# A helical minibinder on the surface of a bacterial monooxygenase

The surface in question belongs to an antibiotic biosynthesis monooxygenase from Acetobacteraceae. It runs along a helix with several small side chains, then through a proline-containing loop and onto a strand. A 70-residue minibinder covers it with two helices and the loop between them.

Target sequence: MSERTAFVVIAEFVARPERMGDFLVECRADAASSVGLEPGCRSFDAVVPDDAPDHVVLYEVYDSAAAFAAHKATAHYARFAQAVAEMTVGTPVVRSCTRVG

Starting binder: NKEKRIMAILKKIAKVLRRAEKVEKHLNQLRQESGTKELYEKIRKEITERHTKELKSLYKELKEVLKEEQ

In silico complex, binder last:
């Protein structure tokens, strides 16, 4: 059992132009709640690509797939999911990843 | 065995404190956004209450282990 193994989620969203500010608030709230309330969330970072300023990419690190499942069962996740439905366009690109470094 | 149980509890306490430290960056970022005062205060209160409850429980567990015979 290795402490270095992590369950990584990379999620990319395209915000509606008039909603980017609101969406960033929701991303920051989800990050704070995830890190603060979920013992299985190791980190939760949000970035905006310099060449795609209406995109937000979330880099989320969990202890396990079970910890990510627990994240999806939280009230703060439900709030964030509603924000995605209201403030973004298209289908988010969500990928689970193996961390290699 | 008593020493290992104590160390396990101390590691859990350290993990709560590390989470509390990590979350400060996120809370500060949220606070700096316009119009977020109510949301920020709600989330900070919820997190603080959760960490306080977790630490109180761990402290109680530690006290019980320290009272036991070897």
């Amino acid at each position: 059992m290795s402490e270095r193994t992590a369950f990584v989620v990379i999620a990319e969203f395209v915000a509606r132009p008039e909603r980017m500010g609101d969406f960033l608030v929701e991303c920051r709230a989800d990050a704070a709640s995830s890190v603060g309330l979920e013992p299985g969330c190791r980190s939760f970072d949000a970035v905006v690509p310099d060449d795609a300023p209406d995109h937000v990419v979330l880099y989320e690190v969990y202890d396990s797939a079970a910890a990510f499942a627990a994240h999806k069962a939280t009230a703060h996740y439900a709030r964030f999911a509603q924000a995605v439905a209201e403030m973004t366009v298209g289908t988010p690109v969500v990928r689970s990843c193996t961390r290699v470094g | 065995n008593k020493e290992k149980r104590i160390m396990a509890i101390l590691k859990k306490i350290a993990k709560v404190l590390r989470r509390a430290e990590k979350v400060e960056k996120h809370l500060n970022q949220l606070r700096q956004e316009s119009g977020t005062k109510e949301l920020y205060e709600k989330i900070r209160k919820e997190i603080t209450e959760r960490h306080t409850k977790e630490l109180k429980s761990l402290y109680k567990e530690l006290k019980e282990v320290l009272k036991e015979e070897q």

All structures and outcomes here are computed, not measured, so every effect on binding is a prediction. Each trial makes two replacements in the current lead, which at first is the starting binder, and is compared with that lead.

## The binder's loop and the target helix

Trial 1, E33N+I47E, is far inferior by the score. In the lead, binder loop residue Glu33 lies against target Val25 and forms a salt bridge with target Arg28, while Ile47 in helix 2 covers target Gly36 and Leu37. The variant has no reliable modelled pose. Asn lacks the charge for the bridge, and Glu would bring a charge to a nonpolar patch, so either could contribute.

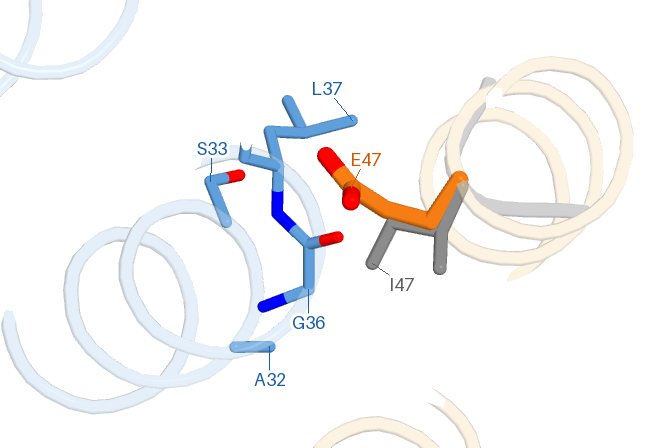
I47E near target Ala32, Ser33, Gly36 and Leu37, overlaid on the earlier pose, with the old side chain gray, the new one orange and target residues blue. Only one of the repeated predictions is pictured each time, with dashes for its possible hydrogen bonds; the discussion ignores those that don't recur across predictions.

With E33I+E46F, trial 2 is also greatly inferior by the score. Hydrophobic side chains replace two binder glutamates: Glu33 beside target Val25 and Arg28, and Glu46 of helix 2, which rests against target Leu37. Although Val and Leu seem natural partners for them, the complex cannot be modelled with confidence, and the two effects cannot be separated.

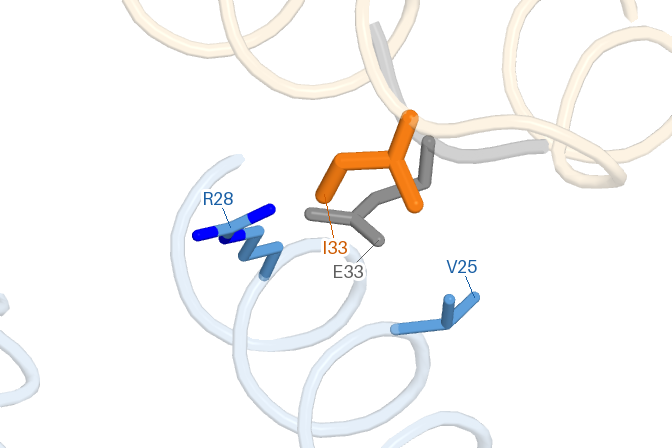
E33I beside target Val25 and Arg28, superimposed on the earlier pose.

## Around the end of the target helix

Trial 3 makes R19K+L39F, and the score rates it inferior. Binder Arg19, in helix 1, hydrogen-bonds to the backbone of target Gly36 and leans on Pro39. Lys instead bonds to the backbone of target Val35, Glu38, Pro39 and Cys41. In helix 2, Phe39 keeps the contact Leu made with target Arg79 and adds Val25 and Ala29. Elsewhere some contacts appear and others vanish, including the salt bridge from binder Lys25 to target Asp45. A wider reach at the replaced positions does not ensure stronger predicted binding.

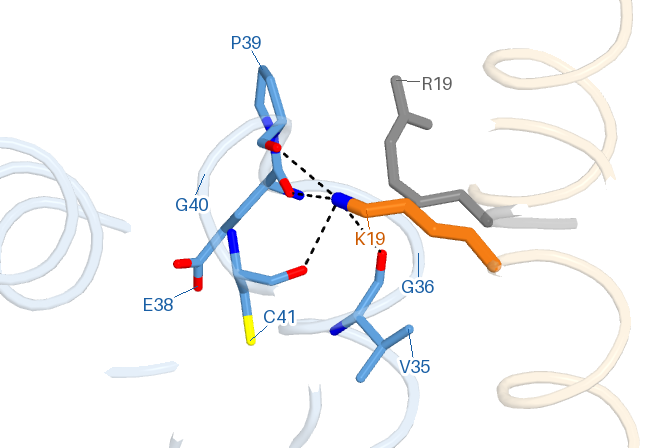
R19K with the target stretch from Val35 to Cys41.

R50N+H51L, in trial 4, is superior by the score. Both positions are in helix 2. Binder Arg50 lay against target Leu37, and Asn keeps that contact while adding a hydrogen bond to the backbone of target Gly36. Binder His51 had bonded to that same backbone, whereas Leu only grazes Gly36. The bond thus passes to a short, neutral amide, which plausibly suits the exposed backbone at a helix end.

Binder Lys15 also gains a backbone bond to target Pro39, and Arg19 one to target Val35, though the Lys25 bridge and some Val23 contacts are lost. The credit belongs to the pair, and both are carried forward in the current lead.

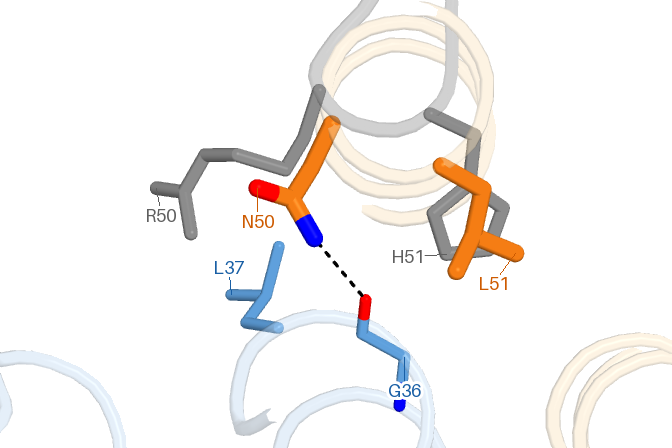
R50N and H51L beside target Gly36 and Leu37.

## The patch at target Val25

Trial 5 tests E33Y+T36H and is about level by the score, so the lead stands. Binder Tyr33 still lies against target Val25 and Arg28 but cannot form a salt bridge. His36, in helix 2, touches target Val25 as Thr did. The bridge appears dispensable in this pairing, perhaps because an aromatic ring can cover the same surface.

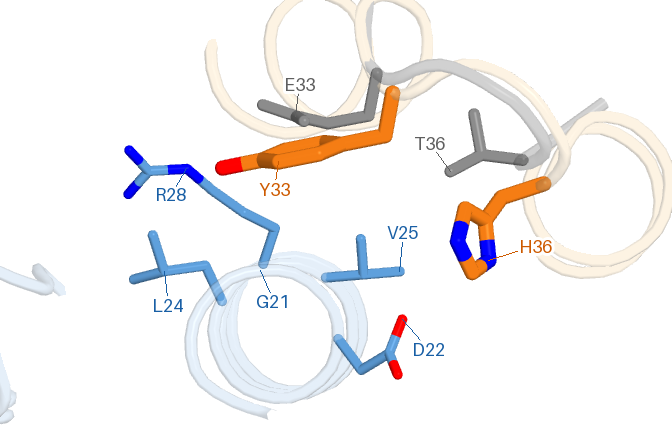
E33Y and T36H near target Val25 and Arg28.

## The target loop and Gly36

For trial 6, K15E+R19V, the score is inferior by a wide margin. In the lead, Lys15 of helix 1 forms salt bridges with target Glu3 and Asp63 and bonds to the Pro39 backbone. Binder Arg19 bonds to the backbone of target Val35, Gly36 and Glu38. No dependable pose emerges for the variant. Glu would face like charges, and the Val side chain cannot donate hydrogen bonds, which together may undo this polar attachment.

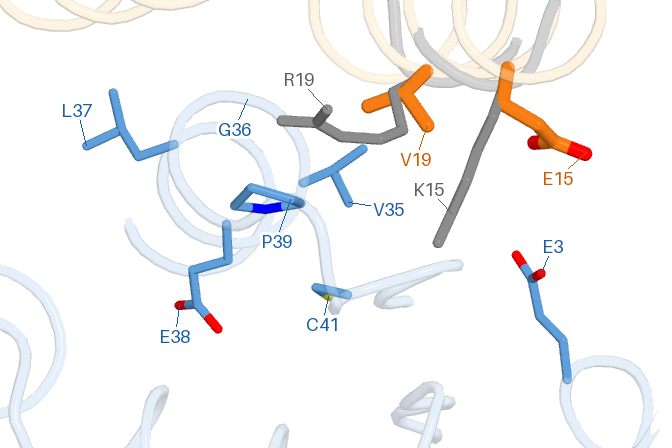
K15E and R19V on the earlier pose, near target Glu3 and the Val35 to Cys41 region.

Trial 7 brings I47L+E54M, which proves far inferior by the score. Binder Leu47 retains the contacts of Ile with target Ala32, Gly36 and Leu37, and adds Ser33. Further along helix 2, Glu54 only brushed target Pro39, and Met finds no lasting partner. Binder Lys15 and Arg19 lose their bonds to target Pro39 and Gly36 respectively, although Arg19 picks up Pro39. A different side-chain shape may reseat the binder, but these modest changes do not clearly explain so large a drop.

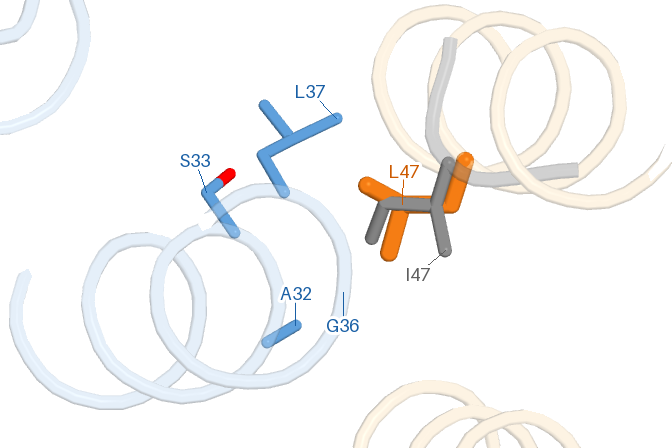
I47L against target Ala32, Ser33, Gly36 and Leu37.

In trial 8, V23A+I47V comes out superior by the score. Binder Val23, in helix 1, sat against target Val35, while Ala makes only light contact with Ala32, Val35 and Gly36. Binder Val47 keeps target Gly36 and Leu37 but gives up Ala32, and Glu46 eases away from Leu37. Smaller side chains may let the helices settle over a surface where alanine and glycine leave the backbone close by, though neither replacement is tested alone. Both join the current lead.

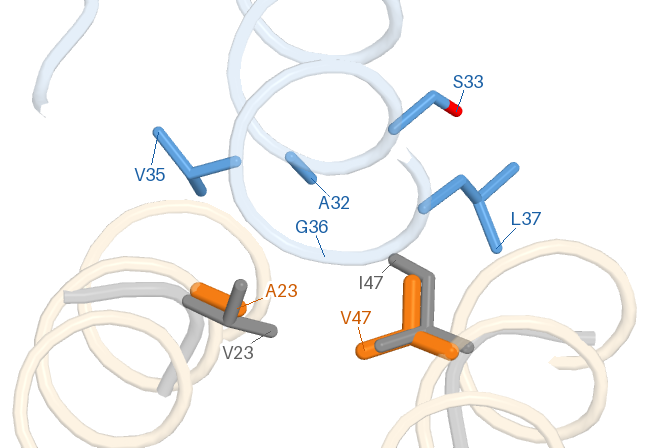
V23A and I47V facing target Ala32, Ser33, Val35, Gly36 and Leu37.

## Helix 1 and the target backbone

Trial 9, R19Y+E33Y, is heavily inferior by the score. The lead's Arg19 bonds to the backbone of target Val35, Gly36 and Glu38, and its Glu33 bridges to target Arg28. The variant's placement is uncertain. Tyr33 was tolerated in trial 5, albeit in another background, so suspicion falls more on Tyr19, whose single hydroxyl is a poor substitute for the branched, charged end of Arg.

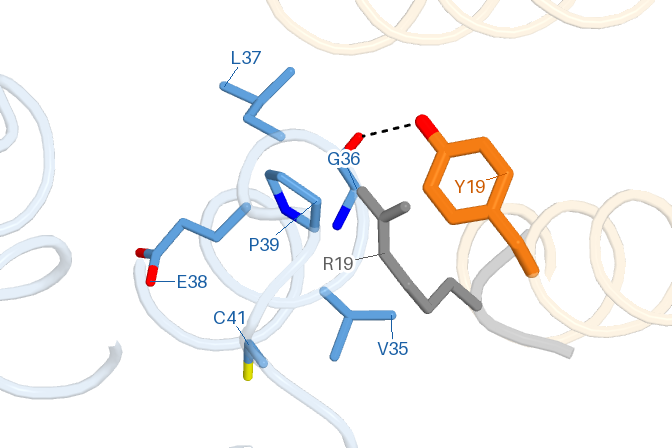
R19Y beside target residues Val35 through Pro39 and Cys41.

The score likewise puts R19V+H26L, trial 10, at a far inferior level. Along with the Arg19 bonds, this removes binder His26, which sits against target Ala31 and Ala32 and hydrogen-bonds to the backbone of Phe44 in the strand. Leu could offer nonpolar contact but no such bond. Again there is no trustworthy pose, consistent with helix 1 relying on polar side chains that reach the target backbone.

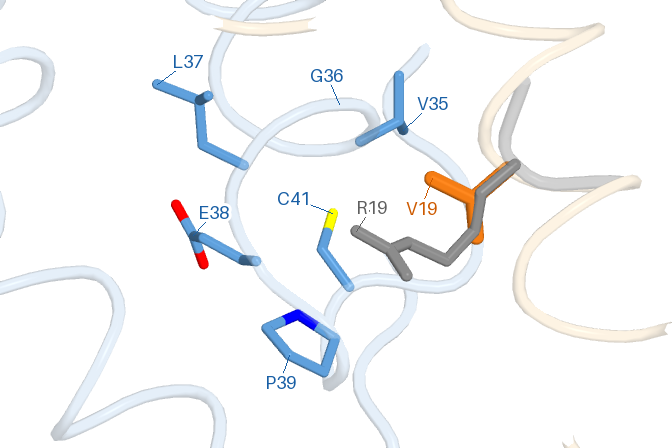
R19V superimposed on the earlier pose, near target Val35, Gly36, Glu38 and Pro39.

## Flanking positions on both helices

Trial 11 combines K15I+E46Y and is much inferior by the score. Binder Lys15 had a backbone bond to target Pro39 and a salt bridge to Asp63, but Ile keeps no consistent contact. Binder Tyr46 merely skims target Leu37, as Glu did. The lost lysine interactions are the more visible explanation, although a cost from Tyr cannot be excluded.

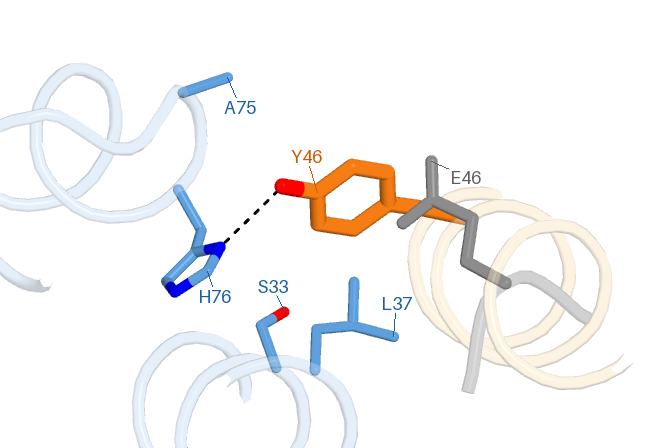
E46Y with target Ser33, Leu37, Ala75 and His76.

L27W+I43V leaves trial 12 inferior by the score. Binder Leu27 in helix 1 rests on target Ala32, and Ile43 in helix 2 on target Ala29. Trp makes only glancing contact with Ala32, and Val with Ala29, Ala32 and Ser33. New contacts from binder Leu30 to target Val25 and binder Leu51 to target Gly36 do not compensate. The original aliphatic side chains seem to fit these alanines better than this larger and smaller pair.

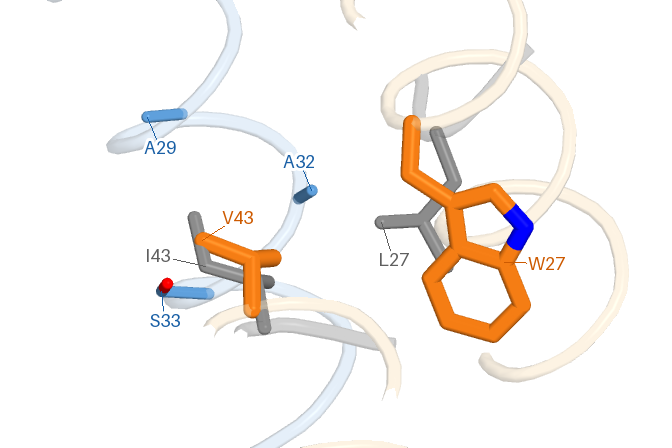
L27W and I43V near target Ala29, Ala32 and Ser33.

By the score, trial 13 with K15F+K22Y is inferior. Binder Phe15 lies against target Arg42, giving up the Pro39 bond and Asp63 bridge. Tyr22, also in helix 1, keeps target Ser43 and adds Val35, but loses the bond Lys made to the Arg42 backbone. Binder Leu30 shifts from target Arg28 to Val25. Aromatic contact apparently does not repay the lost polar interactions.

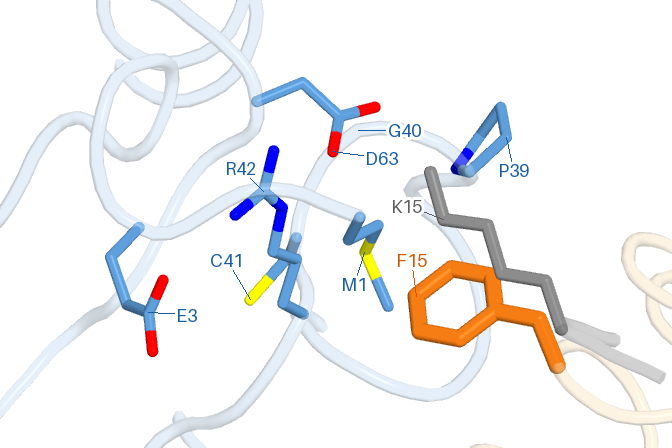
K15F near target Glu3, Pro39, Arg42 and Asp63.

## Helix 2 and its neighbors across the target helix

Trial 14 introduces L51Y+E54D, an inferior pair by the score. In the lead, binder Leu51 and Glu54 make faint contact with target Gly36 and Pro39 respectively. Neither new side chain holds a contact, while binder Lys22 gains target Val35 and Glu46 regains target Leu37. So little is lost that the contacts do not account for the result.

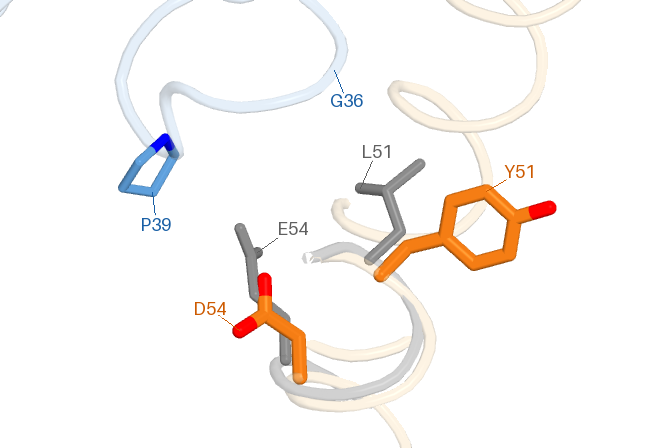
L51Y and E54D near target Gly36 and Pro39.

Trial 15, L27K+T36M, scores as sharply inferior. Binder Met36 preserves the contact of Thr with target Val25, and Leu51 draws closer to target Gly36. Binder Lys27, however, hardly reaches target Ala32, which Leu covered. As with Trp earlier, poorer packing there may matter, and Lys also brings a charge near a nonpolar site. Met may contribute too.

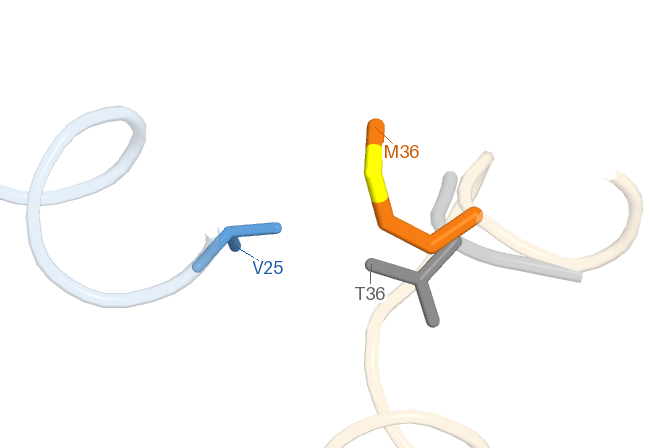
T36M beside target Val25.

With E46Q+L51P, trial 16 is far inferior by the score. Binder Gln46 meets target Leu37 more fully than Glu did, but Pro51 loses even the light contact with target Gly36. Binder Lys22 gains target Val35, and Leu30 loses target Arg28. Proline lacks a backbone NH and could distort helix 2 right beside Asn50, a plausible cause that this pair does not isolate.

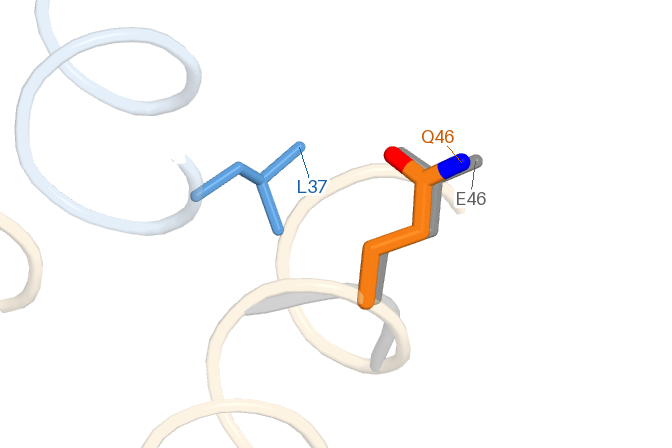
E46Q beside target Leu37.

## The whole interface

The best design is the lead from trial 8, carrying V23A+I47V+R50N+H51L. It is far superior to the start by the score, and its interface is predicted with confidence.

Final binder: NKEKRIMAILKKIAKVLRRAEKAEKHLNQLRQESGTKELYEKIRKEVTENLTKELKSLYKELKEVLKEEQ

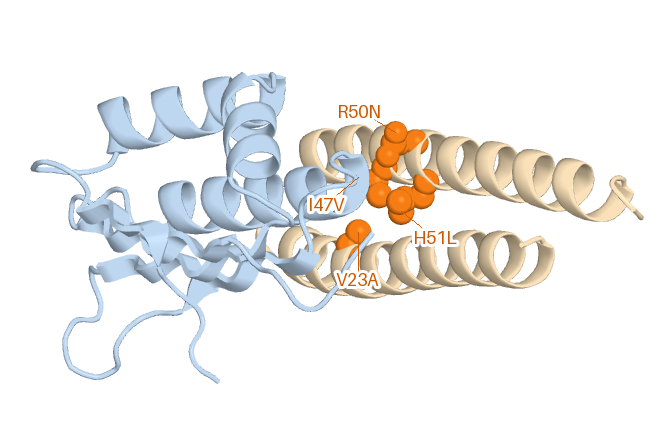
The final complex, with the target pale blue, the binder pale orange and side chains that differ from the start as orange spheres.

Because replacements come in pairs, preferences at single positions remain inferences. The predictions favor hydrogen-bond donors facing the target's exposed backbone: binder Arg19 for Val35, Gly36 and Glu38, Lys15 for Pro39, Lys22 for Arg42, His26 for Phe44 and Asn50 for Gly36. Positive charge suits the acidic edge, where binder Lys15 meets target Asp63 and Arg18 meets target Glu3.

Along the target helix, they favor aliphatic side chains of fitting size: binder Leu27 over Ala32, Leu30, Leu39 and Ile43 around Ala29, and the smaller Ala23 and Val47 near Gly36. The patch at target Val25 and Arg28 accepts binder Glu33 with Thr36, or Tyr33 with His36.

The predictions argue against trading the donors of helix 1 for hydrophobic or aromatic residues, placing acids at binder positions 15 or 47, putting Trp or Lys at 27, and inserting proline into helix 2. Variants that replace binder Glu46 also fare poorly despite its light contact, so the computed results give no reason to change it.